A lone tyrosine, the only one in its chain, sits in a helix among charged side chains on the target, the NDUFA2/B8 subunit of NADH:ubiquinone oxidoreductase from Moesziomyces. The binder is a nanobody, numbered sequentially rather than by an antibody scheme. All structures and binding outcomes here come from computation, and none has been measured.

Target: MSANALTRAFPKALKEVRLHLCQTGQASAGARKFLESNYKPIKQSNPDVPFLVREASGTPARAFARFERGVEKRVELDGLSSADVEKKIGELLSSSA

Starting nanobody: QVQLVESGGGLVQPGGSLRLSCVASGFLLSYDFMNWFRQAPGKEREFVAGVLWGLGFTYYADSVKGRFTVSRDDAKNTVYLQMNSLKPEDTGVYYCKREAYDPSLNLWGQGTQVTVSS

Folding the sequences together gives this model.
């Protein structure tokens, strides 16, 4: 199987990624599983791109990508499986301003 | 004064062990990633290991998995990297990094040199 989109270099315009999720809620379980499985390959491939996590009780799972010139995009992740989270985040991080 | 200070580096023979410390001052370690990176001469900085404080997940680069362990001591506000079975390829400057949700709070330590040589 080919490496997934998250194990390759991100666009140079991408400056940071932020992830919101709940520590314990079922609606964030996919996002938590995604993070557990994918943080390492992301940092191995893109060590200089911050990947920032906020955990708060009751927080809907959501990801944000900030690009050059202050462009920010987001994706809703709450209730998604880890596979769907991976797909949505891959799409988010491959987008451009 | 807010800072991260690494220590514990040194010269060690292949197969040896070292424990690095990263002491946080001016803030409490909380729900952030605390990551270790290293940089060998002439190479790009690479991720080594890390811990997500709130969920307790630990992460290791494939090249160190099974040999290195991240841990923490809340009472001392310190993150550790235990390095066993060291190889010459592990040589480099090791940095501790706080990756906070608010990126203005992100912070690098100054680095500590690890040299693995016979």
């Amino acid at each position: 199987m080919s490496a997934n989109a998250l194990t390759r270099a991100f666009p140079k315009a991408l400056k940071e990624v932020r992830l919101h999720l709940c520590q314990t809620g079922q609606a964030s379980a996919g996002a938590r599983k995604f993070l557990e499985s994918n943080y390492k390959p992301i940092k191995q491939s893109n060590p200089d791109v911050p990947f920032l996590v906020r955990e708060a009780s009751g927080t809907p799972a959501r990801a944000f990508a900030r690009f050059e010139r202050g462009v920010e995009k987001r994706v809703e992740l709450d209730g998604l499986s880890s596979a769907d989270v991976e797909k949505k985040i891959g799409e988010l991080l491959s987008s451009s301003a | 004064q807010v800072q991260l200070v690494e220590s514990g580096g040194g010269l060690v023979q292949p197969g040896g062990s070292l424990r690095l410390s990263c002491v946080a001052s001016g803030f409490l370690l909380s729900y952030d990633f605390m990551n270790w990176f290293r940089q060998a001469p002439g190479k790009e900085r690479e991720f080594v290991a890390g811990v997500l404080w709130g969920l307790g997940f630990t992460y290791y680069a494939d090249s160190v998995k099974g040999r290195f362990t991240v841990s923490r001591d809340d009472a001392k506000n310190t993150v550790y990297l235990q390095m066993n079975s060291l190889k010459p390829e592990d040589t480099g400057v090791y940095y501790c990094k706080r990756e906070a949700y608010d990126p203005s709070l992100n912070l690098w330590g100054q680095g500590t040199q690890v040299t693995v040589s016979s």

Each variant mutates the incumbent, the best design so far, and is compared with it. The starting nanobody has no reliable predicted placement on the target.

What does Gly54→Arg/Leu55→Ile do in CDR2, where neither residue has defined contacts yet?

Result: The variant ranks lower and is dropped. It too lacks a reliable placement, so contacts cannot explain the difference.

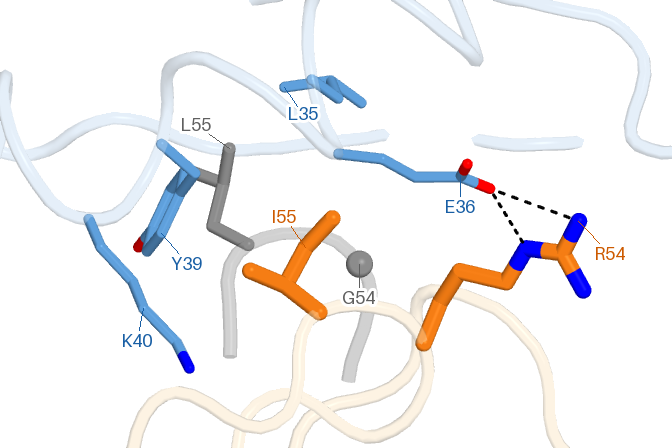
Gly54→Arg/Leu55→Ile near target Leu35, Glu36, Tyr39 and Lys40, with old side chains gray, new ones orange and target residues blue. In every panel, a dashed line is a polar contact in that particular model; the text counts only contacts that most of the models share.

How does Phe33→Pro fare in CDR1, again with no established contacts?

Result: Computed binding goes up, and this becomes the incumbent. The nanobody now settles into place, with Pro33 against Val53 in a target strand. A compact ring that restrains the backbone may fit here better than a bulky aromatic.

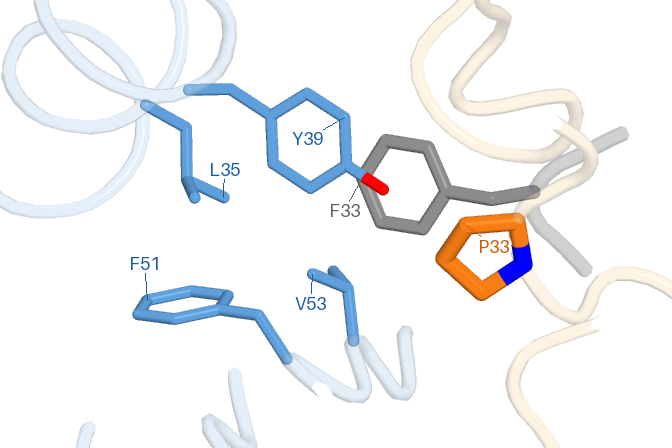
Phe33→Pro with target Leu35, Tyr39, Phe51 and Val53.

CDR2's Leu52 rests against target Leu35, Tyr39 and Val53. What follows from Leu52→Trp?

Result: The variant falls far behind in the prediction and has no dependable pose. This hydrophobic patch between helix and strand probably lacks room for an indole, so Leu52 stays.

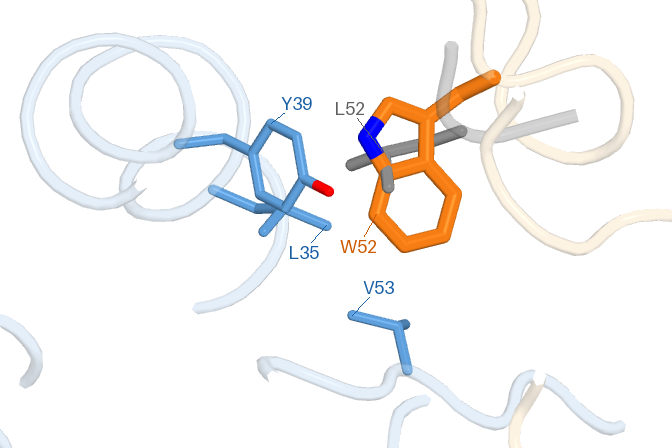
Leu52→Trp with target Leu35, Tyr39 and Val53.

CDR3's Pro103 makes no lasting contact with the target. What about Pro103→Arg?

Result: It ranks higher and is carried forward. Arg103 forms a salt bridge with target Glu16, an attraction that seems to outweigh the like charge of nearby target Arg66.

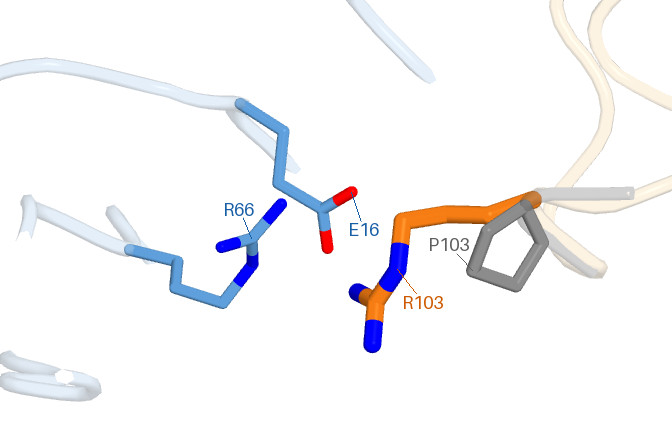
Pro103→Arg with target Glu16 and Arg66.

CDR2's Tyr59 hydrogen-bonds to the backbone of target Leu35 and lies against target Glu36, Tyr39 and Lys40. How does Tyr59→Glu compare?

Result: Computed binding drops sharply, and Tyr59 is kept. Glu59 only grazes target Glu36 and Lys40. Elsewhere, binder Phe37 reaches target Lys43, while binder Asn106 leaves target Pro50. The helix probably prefers a broad ring to a charged side chain.

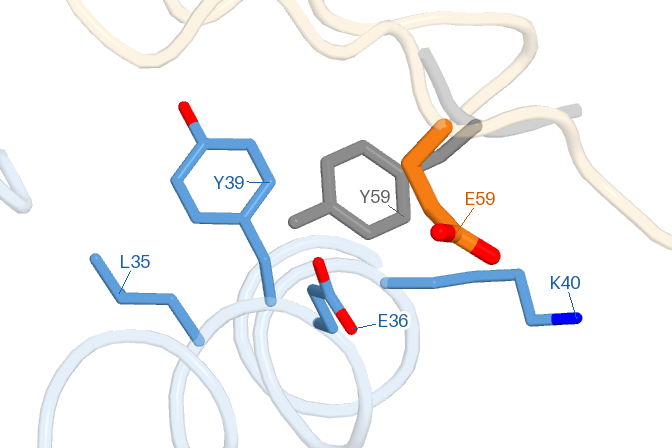
Tyr59→Glu with target Leu35, Glu36, Tyr39 and Lys40.

In CDR3, Glu99 forms a salt bridge with target Lys43, touches target Pro50 and hydrogen-bonds to the backbone of target Phe51, while Arg103 pairs with target Glu16. What happens with Glu99→Asn/Arg103→Tyr?

Result: The pair ranks far lower and is discarded. No clear pose remains. Removing the charges behind both salt bridges is a likely cause, though the mutations' shares cannot be separated.

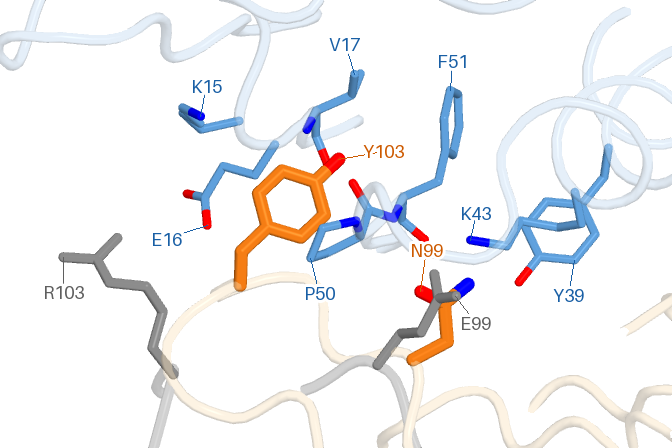
Glu99→Asn/Arg103→Tyr with target Lys15, Glu16, Val17, Tyr39, Lys43, Pro50 and Phe51.

In CDR1, Leu29 has no consistent target contact and Tyr31 just brushes target Glu55. Where does Leu29→Val/Tyr31→Asp land?

Result: It comes out far behind in the prediction, its placement now uncertain, and the incumbent stands. Such sparse contacts do not explain the loss.

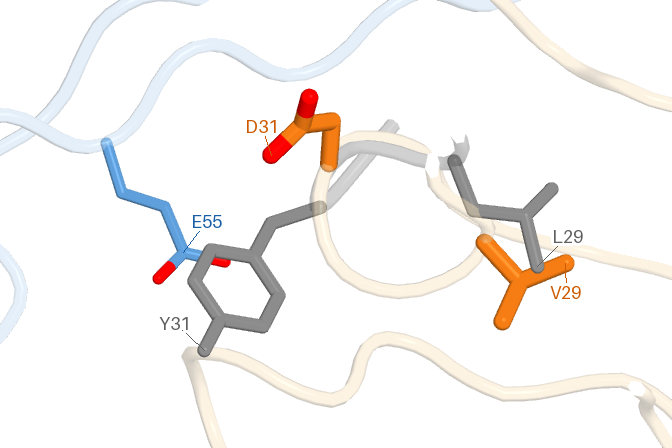
Leu29→Val/Tyr31→Asp with target Glu55.

And Tyr31→Asp alone, at that same light contact with target Glu55?

Result: Computed binding is about unchanged, and Tyr31 remains. Asp31 brushes target Glu55 just as lightly. The previous loss therefore points to Val29, alone or together with Asp31, perhaps through an altered loop shape.

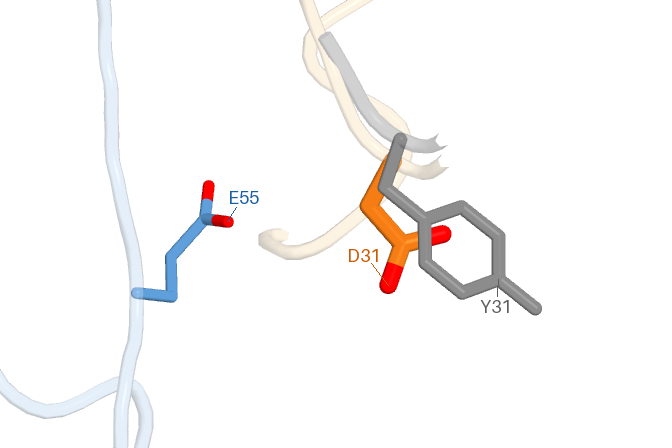
Tyr31→Asp with target Glu55.

Leu28, also in CDR1, has no regular contact with the target. What comes of Leu28→Thr?

Result: The variant ranks lower and is set aside. Thr28 also stays clear of the target. The backbone of binder Leu55 gains a hydrogen bond to target Glu55, and binder Asn106 loses target Pro50, suggesting an indirect shift in how the nanobody sits.

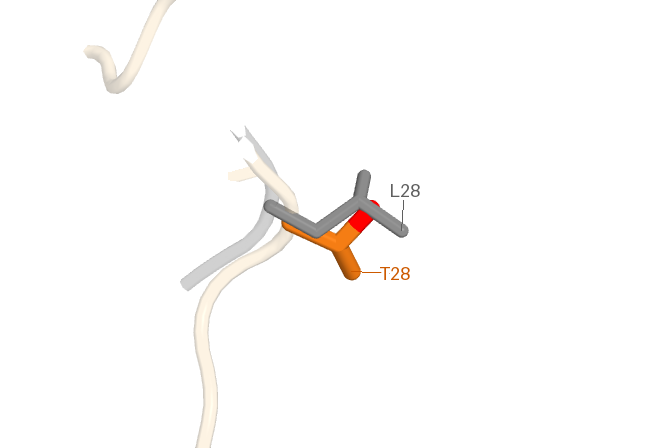
Leu28→Thr, with no target residue near enough to draw.

Binder Tyr59 lies along the target helix, while CDR3's Tyr101 rests on target Arg18, Leu52 and Arg54 in the strands. How does Tyr59→Lys/Tyr101→Pro do?

Result: Computed binding goes down steeply, so both tyrosines stay. The variant finds no convincing pose. Each mutation removes an aromatic surface, and either or both could be responsible.

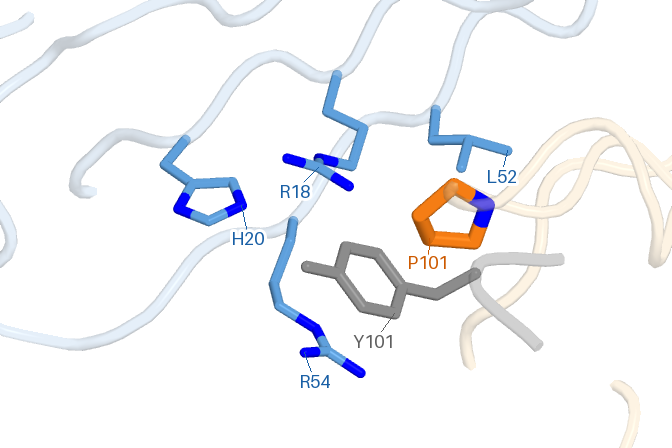
Tyr101→Pro with target Arg18, His20, Leu52 and Arg54.

Neither Ser104 nor Leu105 in CDR3 holds a steady target contact. What does Ser104→Pro/Leu105→Ala bring?

Result: The pair comes out ahead in the prediction and takes over as incumbent. Ala105 nestles against target Pro50, while Pro104 makes no lasting contact. Binder Glu99 gains a hydrogen bond to target Tyr39, and binder Lys97 gains one to the backbone of target Pro47, although it also nears the like-charged target Lys43. A stiffer, trimmer loop may seat better, but neither mutation can be credited alone.

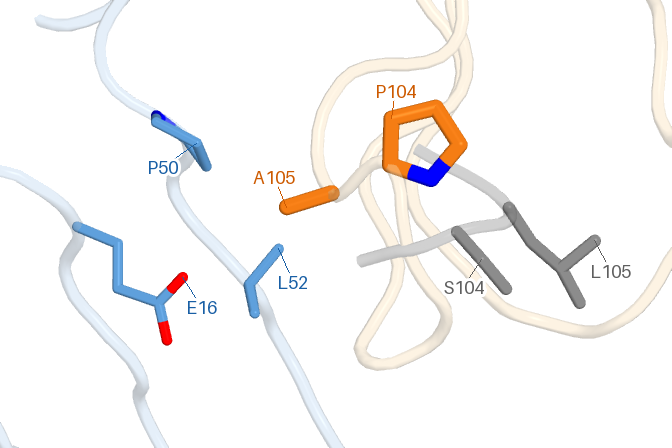
Ser104→Pro/Leu105→Ala with target Glu16, Pro50 and Leu52.

CDR2's Leu55 sits against target Gln23, Arg32 and Glu55. What is the effect of Leu55→Tyr?

Result: It ranks far lower, with no trustworthy pose, and Leu55 is retained. The longer, hydroxyl-tipped ring may be hard to accommodate among these side chains.

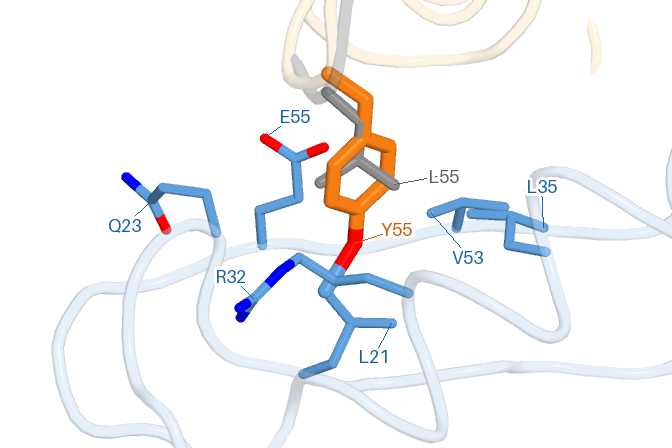
Leu55→Tyr with target Leu21, Gln23, Arg32, Leu35, Val53 and Glu55.

CDR3's Asn106 hydrogen-bonds to the backbone of target Asp48 and leans on target Pro50. How does Asn106→Ser compare?

Result: The two are roughly level in the prediction, and the incumbent holds. Ser106 lacks the hydrogen bond and only skims target Pro50. Binder Glu99 also loses its hydrogen bond to target Tyr39 and its packing against target Phe51. These contacts appear individually dispensable.

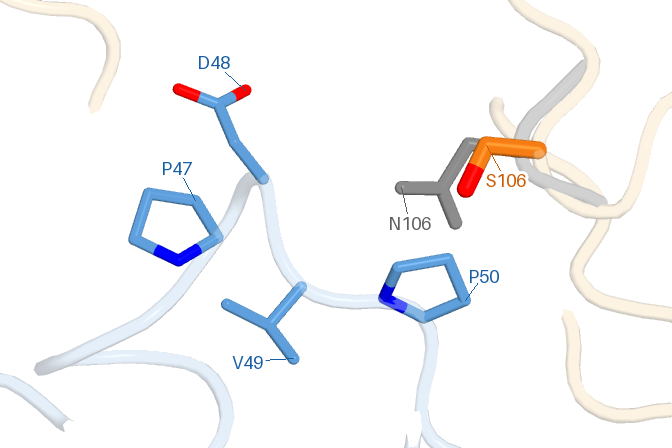
Asn106→Ser with target Pro47, Asp48, Val49 and Pro50.

Binder Leu52 now touches target Leu35 and Tyr39, and binder Tyr59 keeps its hold on the same helix. What about Leu52→Ile/Tyr59→Trp?

Result: Computed binding barely moves, and the pair is not adopted. Ile52 keeps the leucine's contacts. Trp59 covers target Glu36, Tyr39 and Lys40, hydrogen-bonding to the backbone of Glu36 instead of Leu35. Binder Leu55 slips off target Arg32. Preserving an aliphatic at 52 and an aromatic hydrogen-bond donor at 59 seems sufficient.

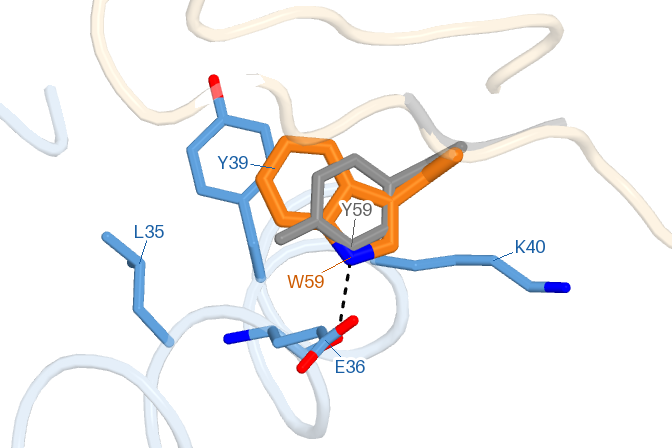
Tyr59→Trp with target Leu35, Glu36, Tyr39 and Lys40.

With the same two binder residues against the target helix, where does Leu52→Ser/Tyr59→Arg land?

Result: Far behind in the prediction, with no settled pose, so the incumbent remains. Small polar and long charged side chains probably cover this patch poorly, though the blame cannot be divided.

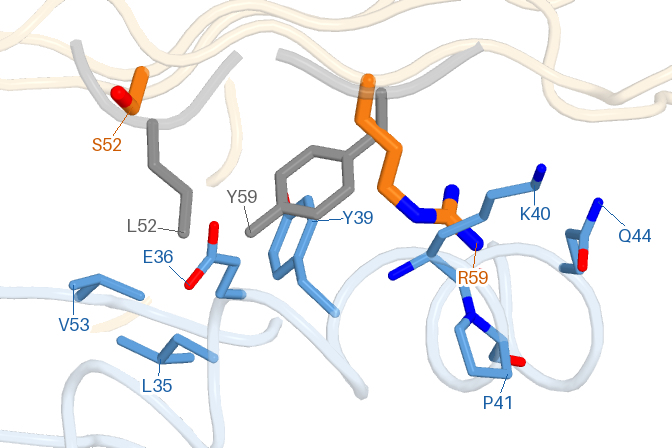
Leu52→Ser/Tyr59→Arg with target Leu35, Glu36, Tyr39, Lys40, Pro41, Gln44 and Val53.

Binder Leu55 meets target Gln23, Arg32 and Glu55, while CDR3's Lys97 bonds to the backbone of target Pro47 near target Lys43. What follows from Leu55→Phe/Lys97→Val?

Result: The variant ranks far lower and is dropped. Phe55 keeps the leucine's partners and adds target Leu21, but Val97 has no stable contact. Binder Glu99 loses its hydrogen bond to target Tyr39 and its packing on target Phe51, and binder Tyr101 leaves target Arg18.

New contacts do not compensate: binder Phe37 meets target Lys43, binder Arg45 pairs with target Asp48, and binder Asn106 bonds to the backbone of target Pro47. CDR3 may have shifted, but neither mutation is isolated.

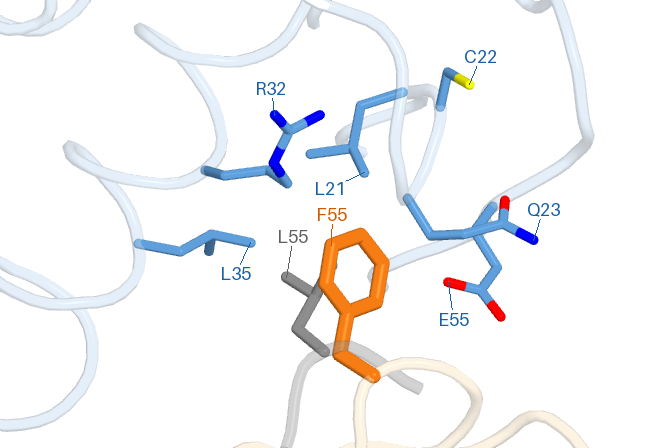
Leu55→Phe with target Leu21, Cys22, Gln23, Arg32, Leu35 and Glu55.

The best design overall carries Phe33→Pro/Pro103→Arg/Ser104→Pro/Leu105→Ala. It ranks far higher than the start, with moderate confidence in its predicted interface.

Final nanobody: QVQLVESGGGLVQPGGSLRLSCVASGFLLSYDPMNWFRQAPGKEREFVAGVLWGLGFTYYADSVKGRFTVSRDDAKNTVYLQMNSLKPEDTGVYYCKREAYDRPANLWGQGTQVTVSS

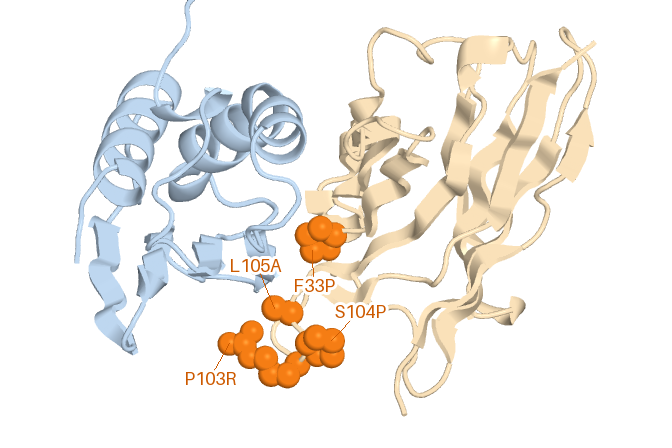
The whole final complex, with the target pale blue, the binder pale orange and side chains that differ from the start as orange spheres.

The predictions favor a binder that covers the target's Leu35, Tyr39 and Val53 with well-fitted hydrophobic groups: proline at binder position 33, a leucine-sized aliphatic at 52, and an aromatic at 59 that can hydrogen-bond to the helix backbone. Leucine remains the preferred choice at 55.

In CDR3, they favor Arg103 facing target Glu16 and the Pro104/Ala105 pair beside target Pro50. Binder Glu99 against target Lys43, Tyr101 on the strands and Lys97 by target Pro47 look worth keeping, although each was changed only alongside another mutation. The final model also has untested contacts, including binder Asn35 bonding to target Tyr39, framework Phe47 on the helix and framework Asp62 paired with target Lys40.

Binder positions 31 and 106 tolerate the substitutions tried. The predictions argue against tryptophan at 52, tyrosine at 55 and charge at 59, and against treating Leu28 and Leu29 as free to change merely because they lie off the interface.